Interviewer: The target is a retrotransposon gag domain-containing protein from lamiids, with this sequence: MGTIQNKLDGNSKLSMTYTKPYTQRIDNLKMPVGYQPQKFQQFDGKGNPKQHVAHFIETCNNAGTYGDHFVKQFVRSIKGNAFNWYTNLEASSIDSWGQLEQEFLNCFYSTRRTVSMIELTNSH

The starting minibinder is: MEDLIIKLKEAMYLALNEQSNYDNYEEMSEEGKEYLAKQYKEALKILKELRKVDKEGKKIADRFAKELLKFAKDYGLDKDLKKYLKDFLQ

This is the structural model for those sequences.
């Protein structure tokens, strides 16, 4: 459960305070020598989340990043509904790529694959 | 108005995220600098649209512009961008 402030500010159009969902250890990771940003395919909550993860990883590998560097880069590949999911993750709760990938797939893969009733009501 | 605010938050978060990968602007790669400029340009575009919506939109746009200017100052961004943000707040 987030703080009461975060819940209220999550709906407030006047707040720009963002907290990072990953730990200080992840935040402190140095990008590899020669790192430069890549152009990522965007995921907005629609489409195939496993395919998105595969494309994201391939793009990161092309940039010479790997492992937990992916955690810092993932936000660059999401927008809209997926971005809102990301910013609503508990602060400092993510300490590995595997963990973030699991959270992402739990949210978007299960919704797309196993429950069509939810899709019919309001997802996307 | 809500759609504009969400897109503005996305652009500003992405700018902050990229800035966090470097100690300062001068250490950024050319691609990093281009990416950062793209995010600020998108944010500025949205601020202009938000300001036109109504009095509440103007208040929101001015508050976000102040936050964006703070981020730009903290990371030594392009003088032209900082000047534009200062003029926007006039």
């Amino acid at each position: 459960m987030g703080t009461i402030q975060n819940k209220l500010d999550g709906n407030s159009k006047l707040s720009m305070t963002y907290t990072k969902p990953y730990t200080q250890r992840i935040d402190n990771l140095k990008m590899p020598v020669g790192y430069q940003p890549q152009k990522f395919q965007q995921f907005d909550g629609k489409g195939n989340p496993k395919q998105h993860v595969a494309h994201f990883i391939e793009t990161c590998n092309n940039a010479g990043t790997y492992g937990d560097h992916f955690v810092k880069q993932f936000v660059r590949s999401i927008k809209g509904n997926a971005f809102n999911w990301y910013t609503n993750l508990e602060a400092s709760s993510i300490d590995s790529w595997g963990q973030l990938e699991q959270e992402f797939l739990n949210c978007f893969y299960s919704t797309r694959r196993t429950v069509s009733m939810i899709e019919l009501t309001n997802s996307h | 108005m809500e759609d504009l605010i969400i897109k503005l938050k996305e652009a500003m978060y992405l700018a902050l995220n990229e800035q966090s990968n470097y100690d300062n602007y001068e250490e950024m790669s050319e691609e990093g600098k281009e990416y950062l400029a793209k995010q600020y340009k998108e944010a500025l575009k949205i601020l202009k649209e938000l300001r036109k919506v109504d009095k509440e939109g103007k208040k929101i746009a001015d508050r976000f512009a102040k936050e964006l200017l703070k981020f730009a100052k903290d990371y030594g961004l392009d003088k032209d961008l900082k000047k534009y943000l200062k003029d926007f707040l006039q």

Every structure and every shift in binding here is a prediction, with nothing measured.

The first binder mutant is N21→M + G32→S. What happens?

Designer: N21, in helix 1, touches target M31 and hydrogen-bonds to target K72, while G32, in helix 2, grazes target P37. The pair is predicted to stabilize the complex and becomes the baseline. M21 lies against target M31, K72 and Q73 and forms a backbone hydrogen bond with M31, whereas S32 only skims target Y35 and P37. Methionine's longer, nonpolar side chain probably suits this patch, though neither change is tested alone.

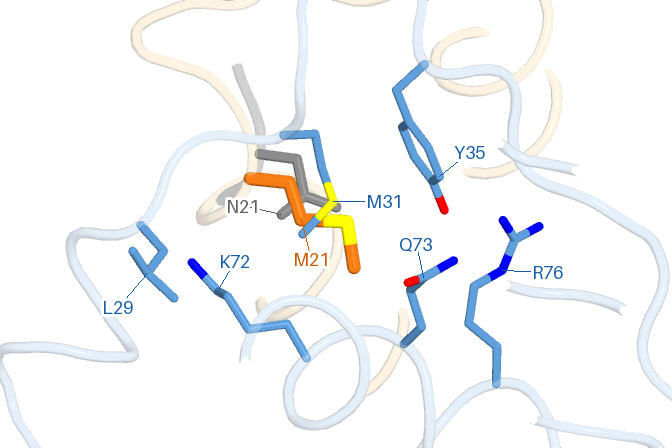
Binder change N21→M, with the old side chain in gray, the new one in orange, and target residues including M31, K72 and Q73 in blue. Only one of the repeated predictions is pictured each time, with dashes for its possible hydrogen bonds; the text goes by what most predictions agree on, which may be fewer bonds.

Interviewer: What about K9→F + M21→G, both in helix 1?

Designer: K9 touches target L14 and hydrogen-bonds to the backbone of target K13, and M21 has the contacts just described. The modelled interaction gets weaker, so the baseline stays. F9 finds target I4, L8 and L14, but G21 hardly reaches target K72 and the binder shifts. Losing methionine's packing may outweigh anything the new ring offers.

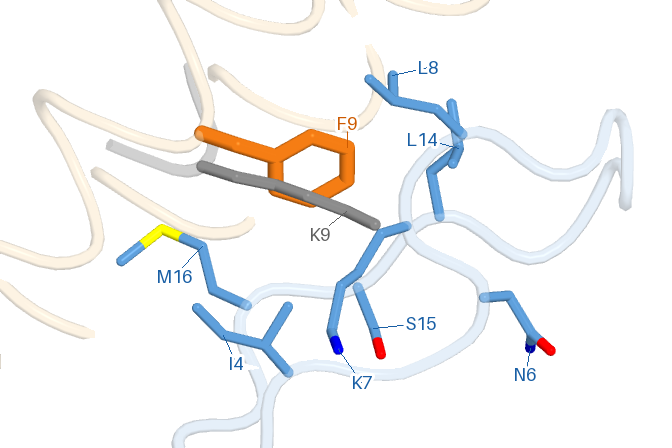
K9→F beside target I4, L8 and L14.

Interviewer: And R63→K, in helix 3?

Designer: R63 makes glancing contact with target L8, N11 and L14. Predicted binding is essentially unchanged, and arginine stays. K63 keeps the positive charge but has no lasting partner on the target, suggesting that those light contacts contribute little.

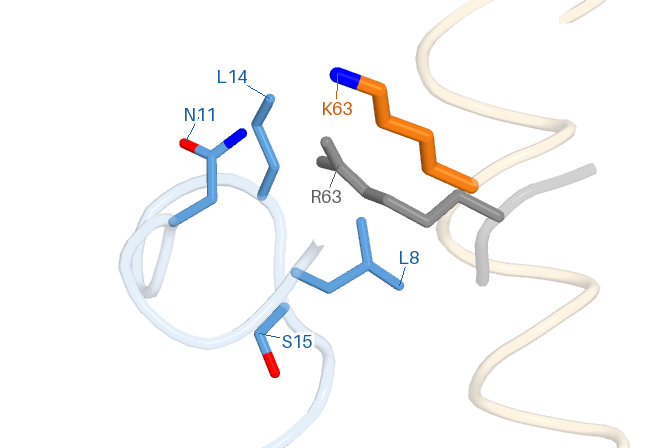
R63→K with target L8, N11 and L14.

Interviewer: How does M21→Q + R63→S fare?

Designer: M21 rests against target M31, K72 and Q73, and R63 brushes target L8, N11 and L14. The calculation disfavors this mutant. Q21 hydrogen-bonds to target K72 but lacks methionine's packing, and S63 makes no regular contact. Since lysine gives up the contacts at 63 without penalty, the polar replacement at 21 is the likelier cause.

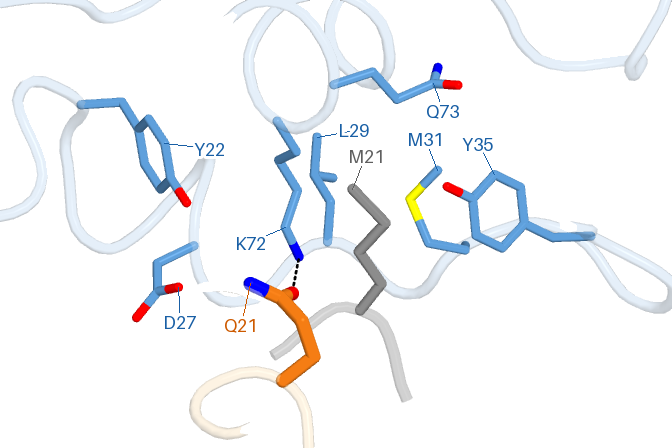
M21→Q among target M31, K72 and Q73.

Interviewer: What comes of I5→E + Y22→F?

Designer: I5, in helix 1, touches target L14, and Y22, in the following loop, leans on target Y35. There is a large predicted loss. The binder cannot be placed reliably, so there are no new contacts to interpret. A charge beside leucine could be costly, but so could removing tyrosine's hydroxyl.

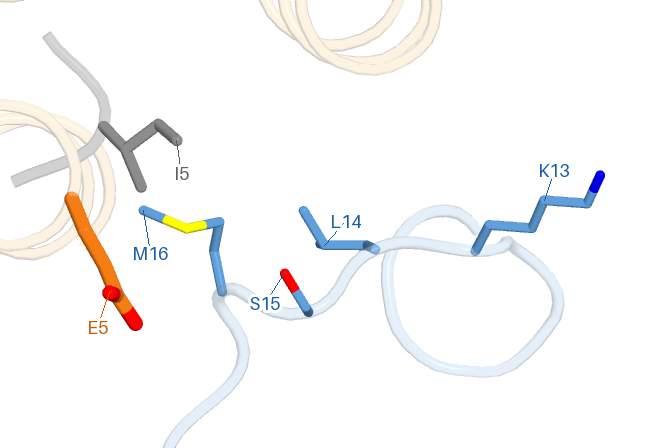
I5→E with target K13, L14 and M16.

Interviewer: And M12→E + Y35→W?

Designer: Binder M12, in helix 1, meets target M16, and binder Y35, in helix 2, meets target R76. This mutant is predicted to bind much more weakly, again with no trustworthy bound arrangement. Glutamate may spoil a nonpolar contact, or tryptophan may be too bulky; the two effects cannot be separated.

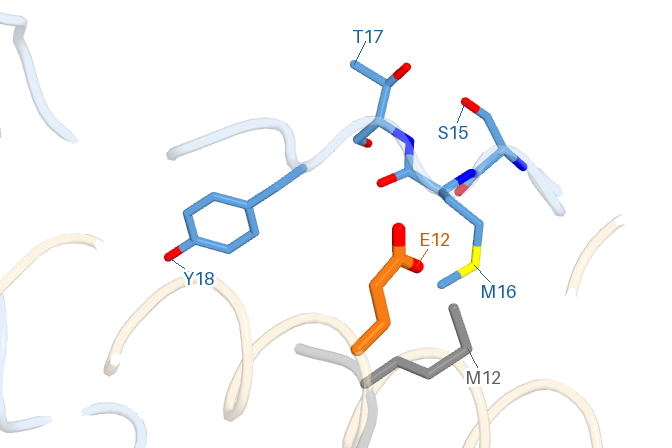
M12→E with target M16, T17 and Y18.

Interviewer: What does E18→K + R63→Y do?

Designer: E18, in helix 1, just reaches target R76, and R63 skims target L8, N11 and L14. The pair is strongly disfavored by the calculation, and the binder's position becomes uncertain. Repulsion between lysine and the target's arginine is plausible, although the ring at 63 may also matter.

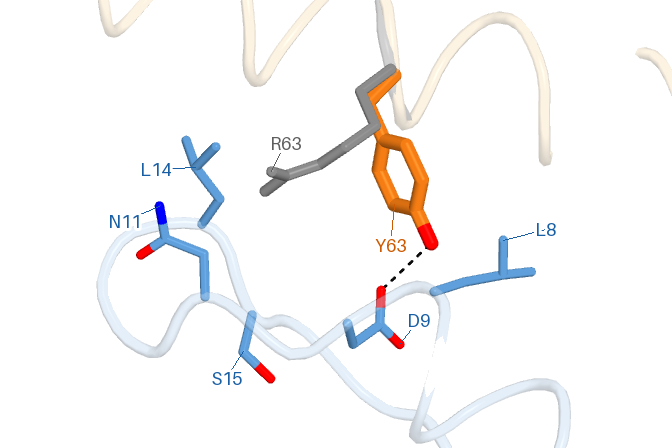
R63→Y with target L8, N11 and L14.

Interviewer: How about E10→Q alone?

Designer: E10, in helix 1, sits against target F83. The modelled interaction gets stronger, and Q10 joins the baseline. It keeps that contact, adds target K79 and hydrogen-bonds to the backbone of target I78. A neutral amide can donate a hydrogen bond where a carboxylate cannot, and is probably easier to bury beside an aromatic ring.

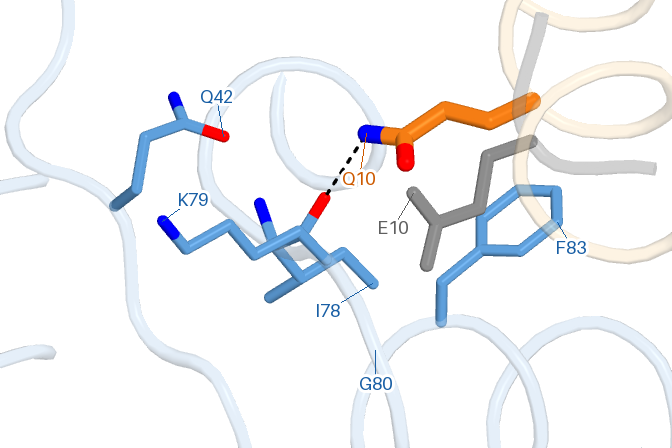
E10→Q near target I78, K79 and F83.

Interviewer: What happens with Q39→D, in helix 2?

Designer: Q39 has no consistent contact with the target. The change is predicted to destabilize the complex and is set aside. D39 forms a salt bridge with target R76, but the binder moves, and its K9 and N17 lose hydrogen bonds to the backbones of target S15 and K72. The new charge pair seems not to repay that disturbance.

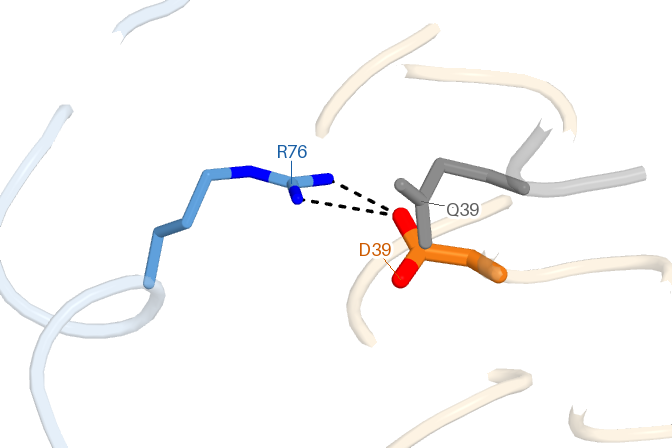
Q39→D with target R76.

Interviewer: What about K70→Y, in helix 3?

Designer: K70 has no regular partner on the target. The calculation finds little difference, so lysine remains. Y70 finds no partner either, and an aromatic ring presumably adds little without a surface to rest on.

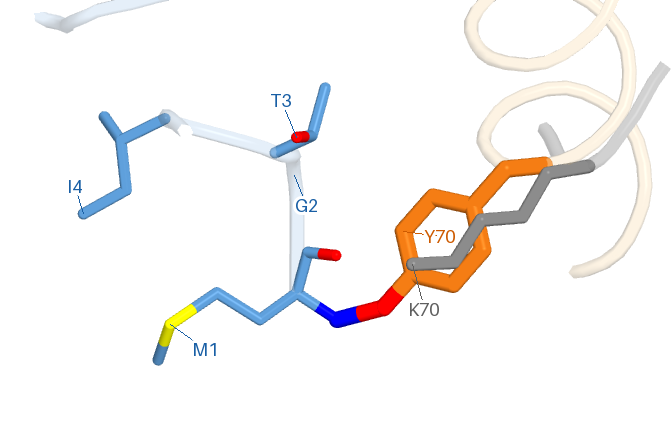
K70→Y with target M1, G2, T3 and I4.

Interviewer: And Q39→D + F71→Y?

Designer: Neither Q39 nor helix 3's F71 holds a contact with the target. Together the changes give a predicted gain, and both are carried forward. Y71 rests on target Y18, while D39 only brushes target R76, which now hydrogen-bonds to binder N17 and the backbone of binder L14. Because Q39→D alone is disfavored on the same baseline, the credit points to tyrosine, perhaps through its new aromatic contact.

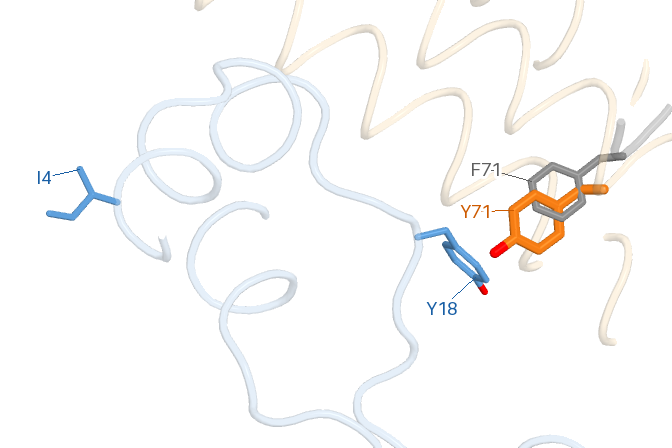
F71→Y with target I4 and Y18.

Interviewer: How does Y13→E fare?

Designer: Y13, in helix 1, nestles among target Y18, F83, Y86 and T87 and hydrogen-bonds to the backbone of target T19. The modelled interaction gets far weaker. E13 still touches target Y18 and Y86 and hydrogen-bonds to both, but it loses the other partners and the binder shifts. This largely aromatic pocket appears to need a ring more than extra polar bonds.

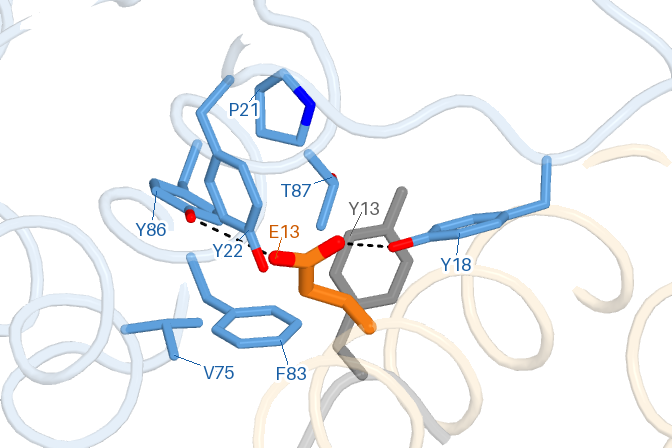
Y13→E among target Y18, F83, Y86 and T87.

Interviewer: What comes of S29→P + D74→K?

Designer: S29, in the loop before helix 2, and D74, in helix 3, both lack lasting target contacts. This mutant is predicted to bind more tightly and becomes the baseline. P29 meets target P37, while K74 stays unengaged. The binder resettles, bringing its I5 onto target M16 and its L14 onto target V75 and F83, though its Q10 lets go of target I78 and K79. Proline may stiffen the loop as well as add nonpolar contact, but the charge reversal could contribute too.

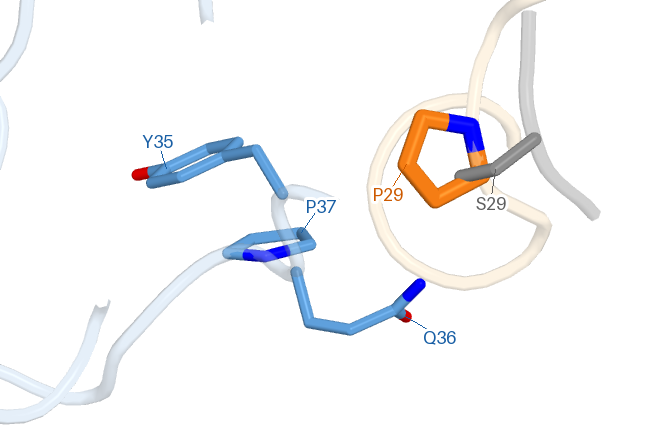
S29→P beside target Y35, Q36 and P37.

Interviewer: And Q10→Y + E31→Y?

Designer: Q10 touches target F83, and E31, in helix 2, touches target P37. The result is a predicted loss. Y10 lies against target K79 and F83 and hydrogen-bonds to target Q42 and the backbone of I78, while Y31 keeps the proline contact. Those contacts alone do not explain the outcome. The cost may lie elsewhere, as binder I5, L14 and M21 each lose a packing partner.

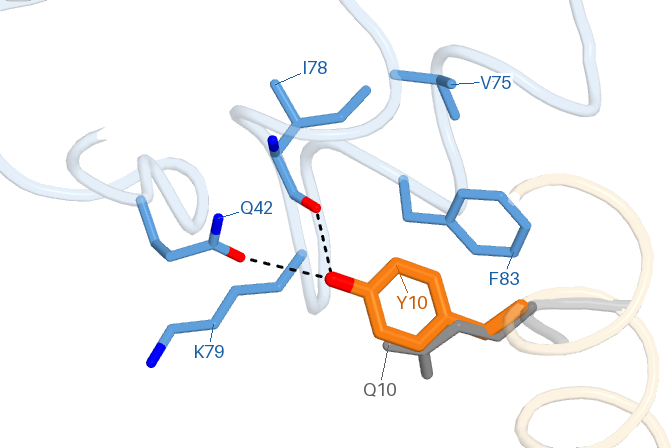
Q10→Y with target Q42, I78, K79 and F83.

Interviewer: What does Y22→T + E31→D do?

Designer: Binder Y22 leans on target Y35 and makes a backbone hydrogen bond to target K30, while E31 meets target P37. The pair is predicted to destabilize the complex greatly. Neither T22 nor D31 stays in touch with the target, and the binder moves. Both side chains may be too short to reach this target loop, though their shares of the loss are unknown.

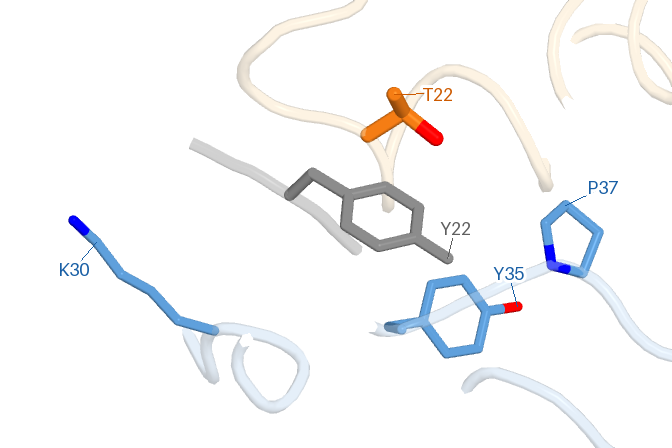
Y22→T with target K30, Y35 and P37.

Interviewer: How about L16→A + E56→D?

Designer: L16, in helix 1, rests on target Y18, and E56, in helix 3, has no persistent target contact. The calculation strongly disfavors this mutant. A16 still touches target Y18, but the binder shifts, parting its M12 from that ring and its L14 from target F83. Leucine's bulk may brace the interface, or aspartate, a poorer helix former than glutamate, may unsettle helix 3.

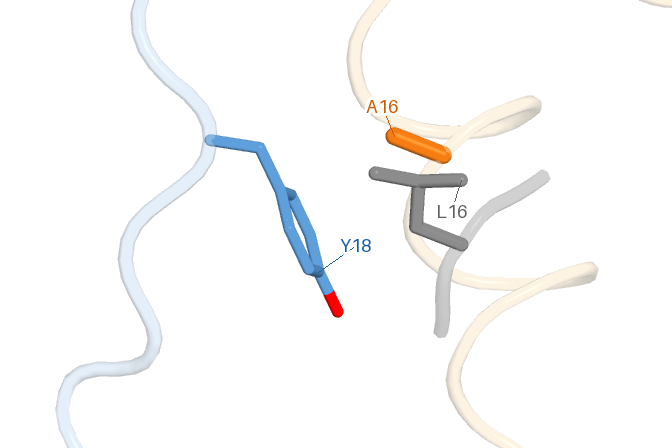
L16→A beside target Y18.

Interviewer: What happens with Y13→R + E18→R?

Designer: Y13 occupies its aromatic pocket, and in this baseline E18 forms a salt bridge with target R76. Predicted binding is much weaker. The binder moves, R13 keeps only target Y18 and F83, and R18 puts a positive charge close to target R76. Poorer pocket filling and repulsion probably both contribute, in line with the earlier mutants at these positions.

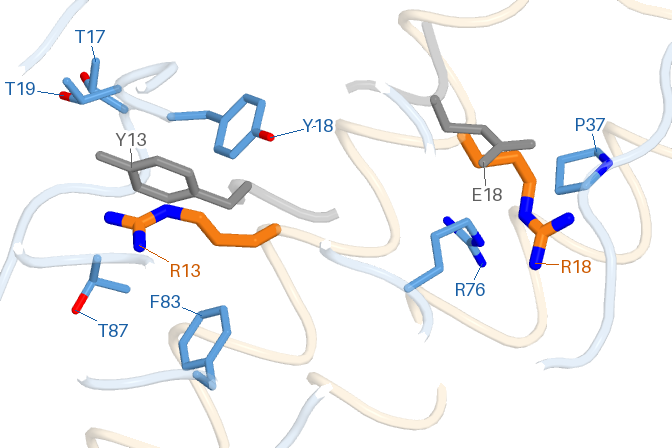
Y13→R + E18→R with target Y18, R76, F83 and T87.

Interviewer: And E18→N + S32→V?

Designer: E18 pairs with target R76, and S32 grazes target P37. The modelled interaction gets weaker, so neither change is kept. N18 hydrogen-bonds to the arginine, and V32 sits more fully against the proline. Trading a salt bridge for a neutral hydrogen bond is a plausible cost, but valine's effect is not isolated.

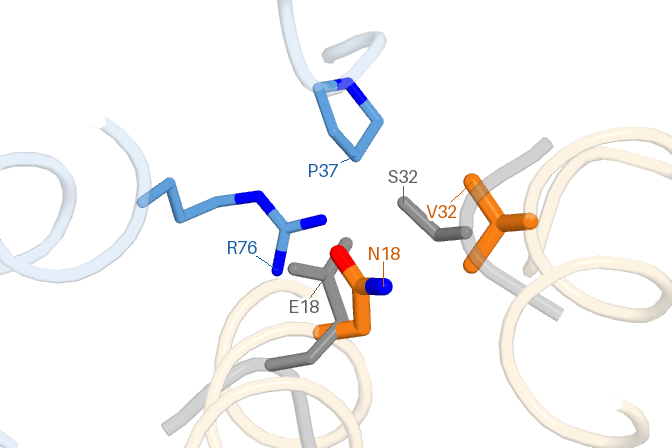
E18→N + S32→V with target P37 and R76.

Interviewer: Which design comes out best overall?

Designer: The one carrying E10→Q + N21→M + S29→P + G32→S + Q39→D + F71→Y + D74→K. It is predicted to bind far more tightly than the starting design, and its interface is modelled with confidence. Its sequence is: MEDLIIKLKQAMYLALNEQSMYDNYEEMPEESKEYLAKDYKEALKILKELRKVDKEGKKIADRFAKELLKYAKKYGLDKDLKKYLKDFLQ

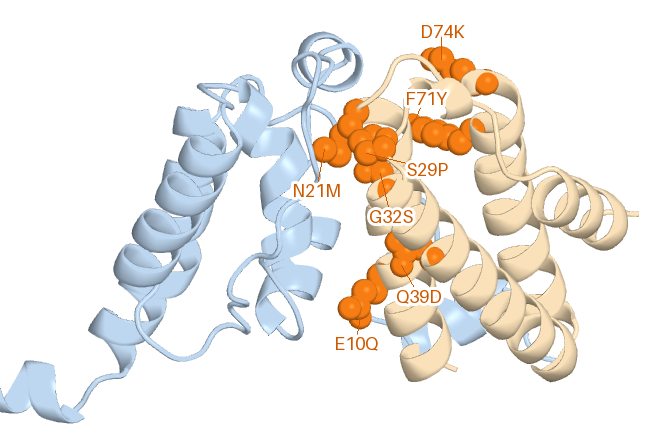
The final complex, with the target in pale blue, the binder in pale orange, and side chains that differ from the start as orange spheres.

Interviewer: What does this target want from a binder?

Designer: The predictions favor an interface centered on binder helix 1. Its Y13 fills the pocket formed by target Y18, F83, Y86 and T87, flanked by nonpolar side chains at binder positions 5, 12, 14 and 16. They prefer glutamine at 10 beside target F83, glutamate at 18 facing target R76, and methionine at 21 against target M31 and K72.

Around that core, the favored design has tyrosine at 22 and proline at 29 on target Y35 and P37, and tyrosine at 71 on target Y18. Much of this evidence comes from paired changes, so individual contributions remain tentative.

The calculation disfavors mutants that put charges at binder positions 5, 12 or 13, place a positive residue at 18, shrink 16 or 22, or swap methionine at 21 for glycine or glutamine. An added ring or salt bridge can also come with a predicted loss when existing contacts give way.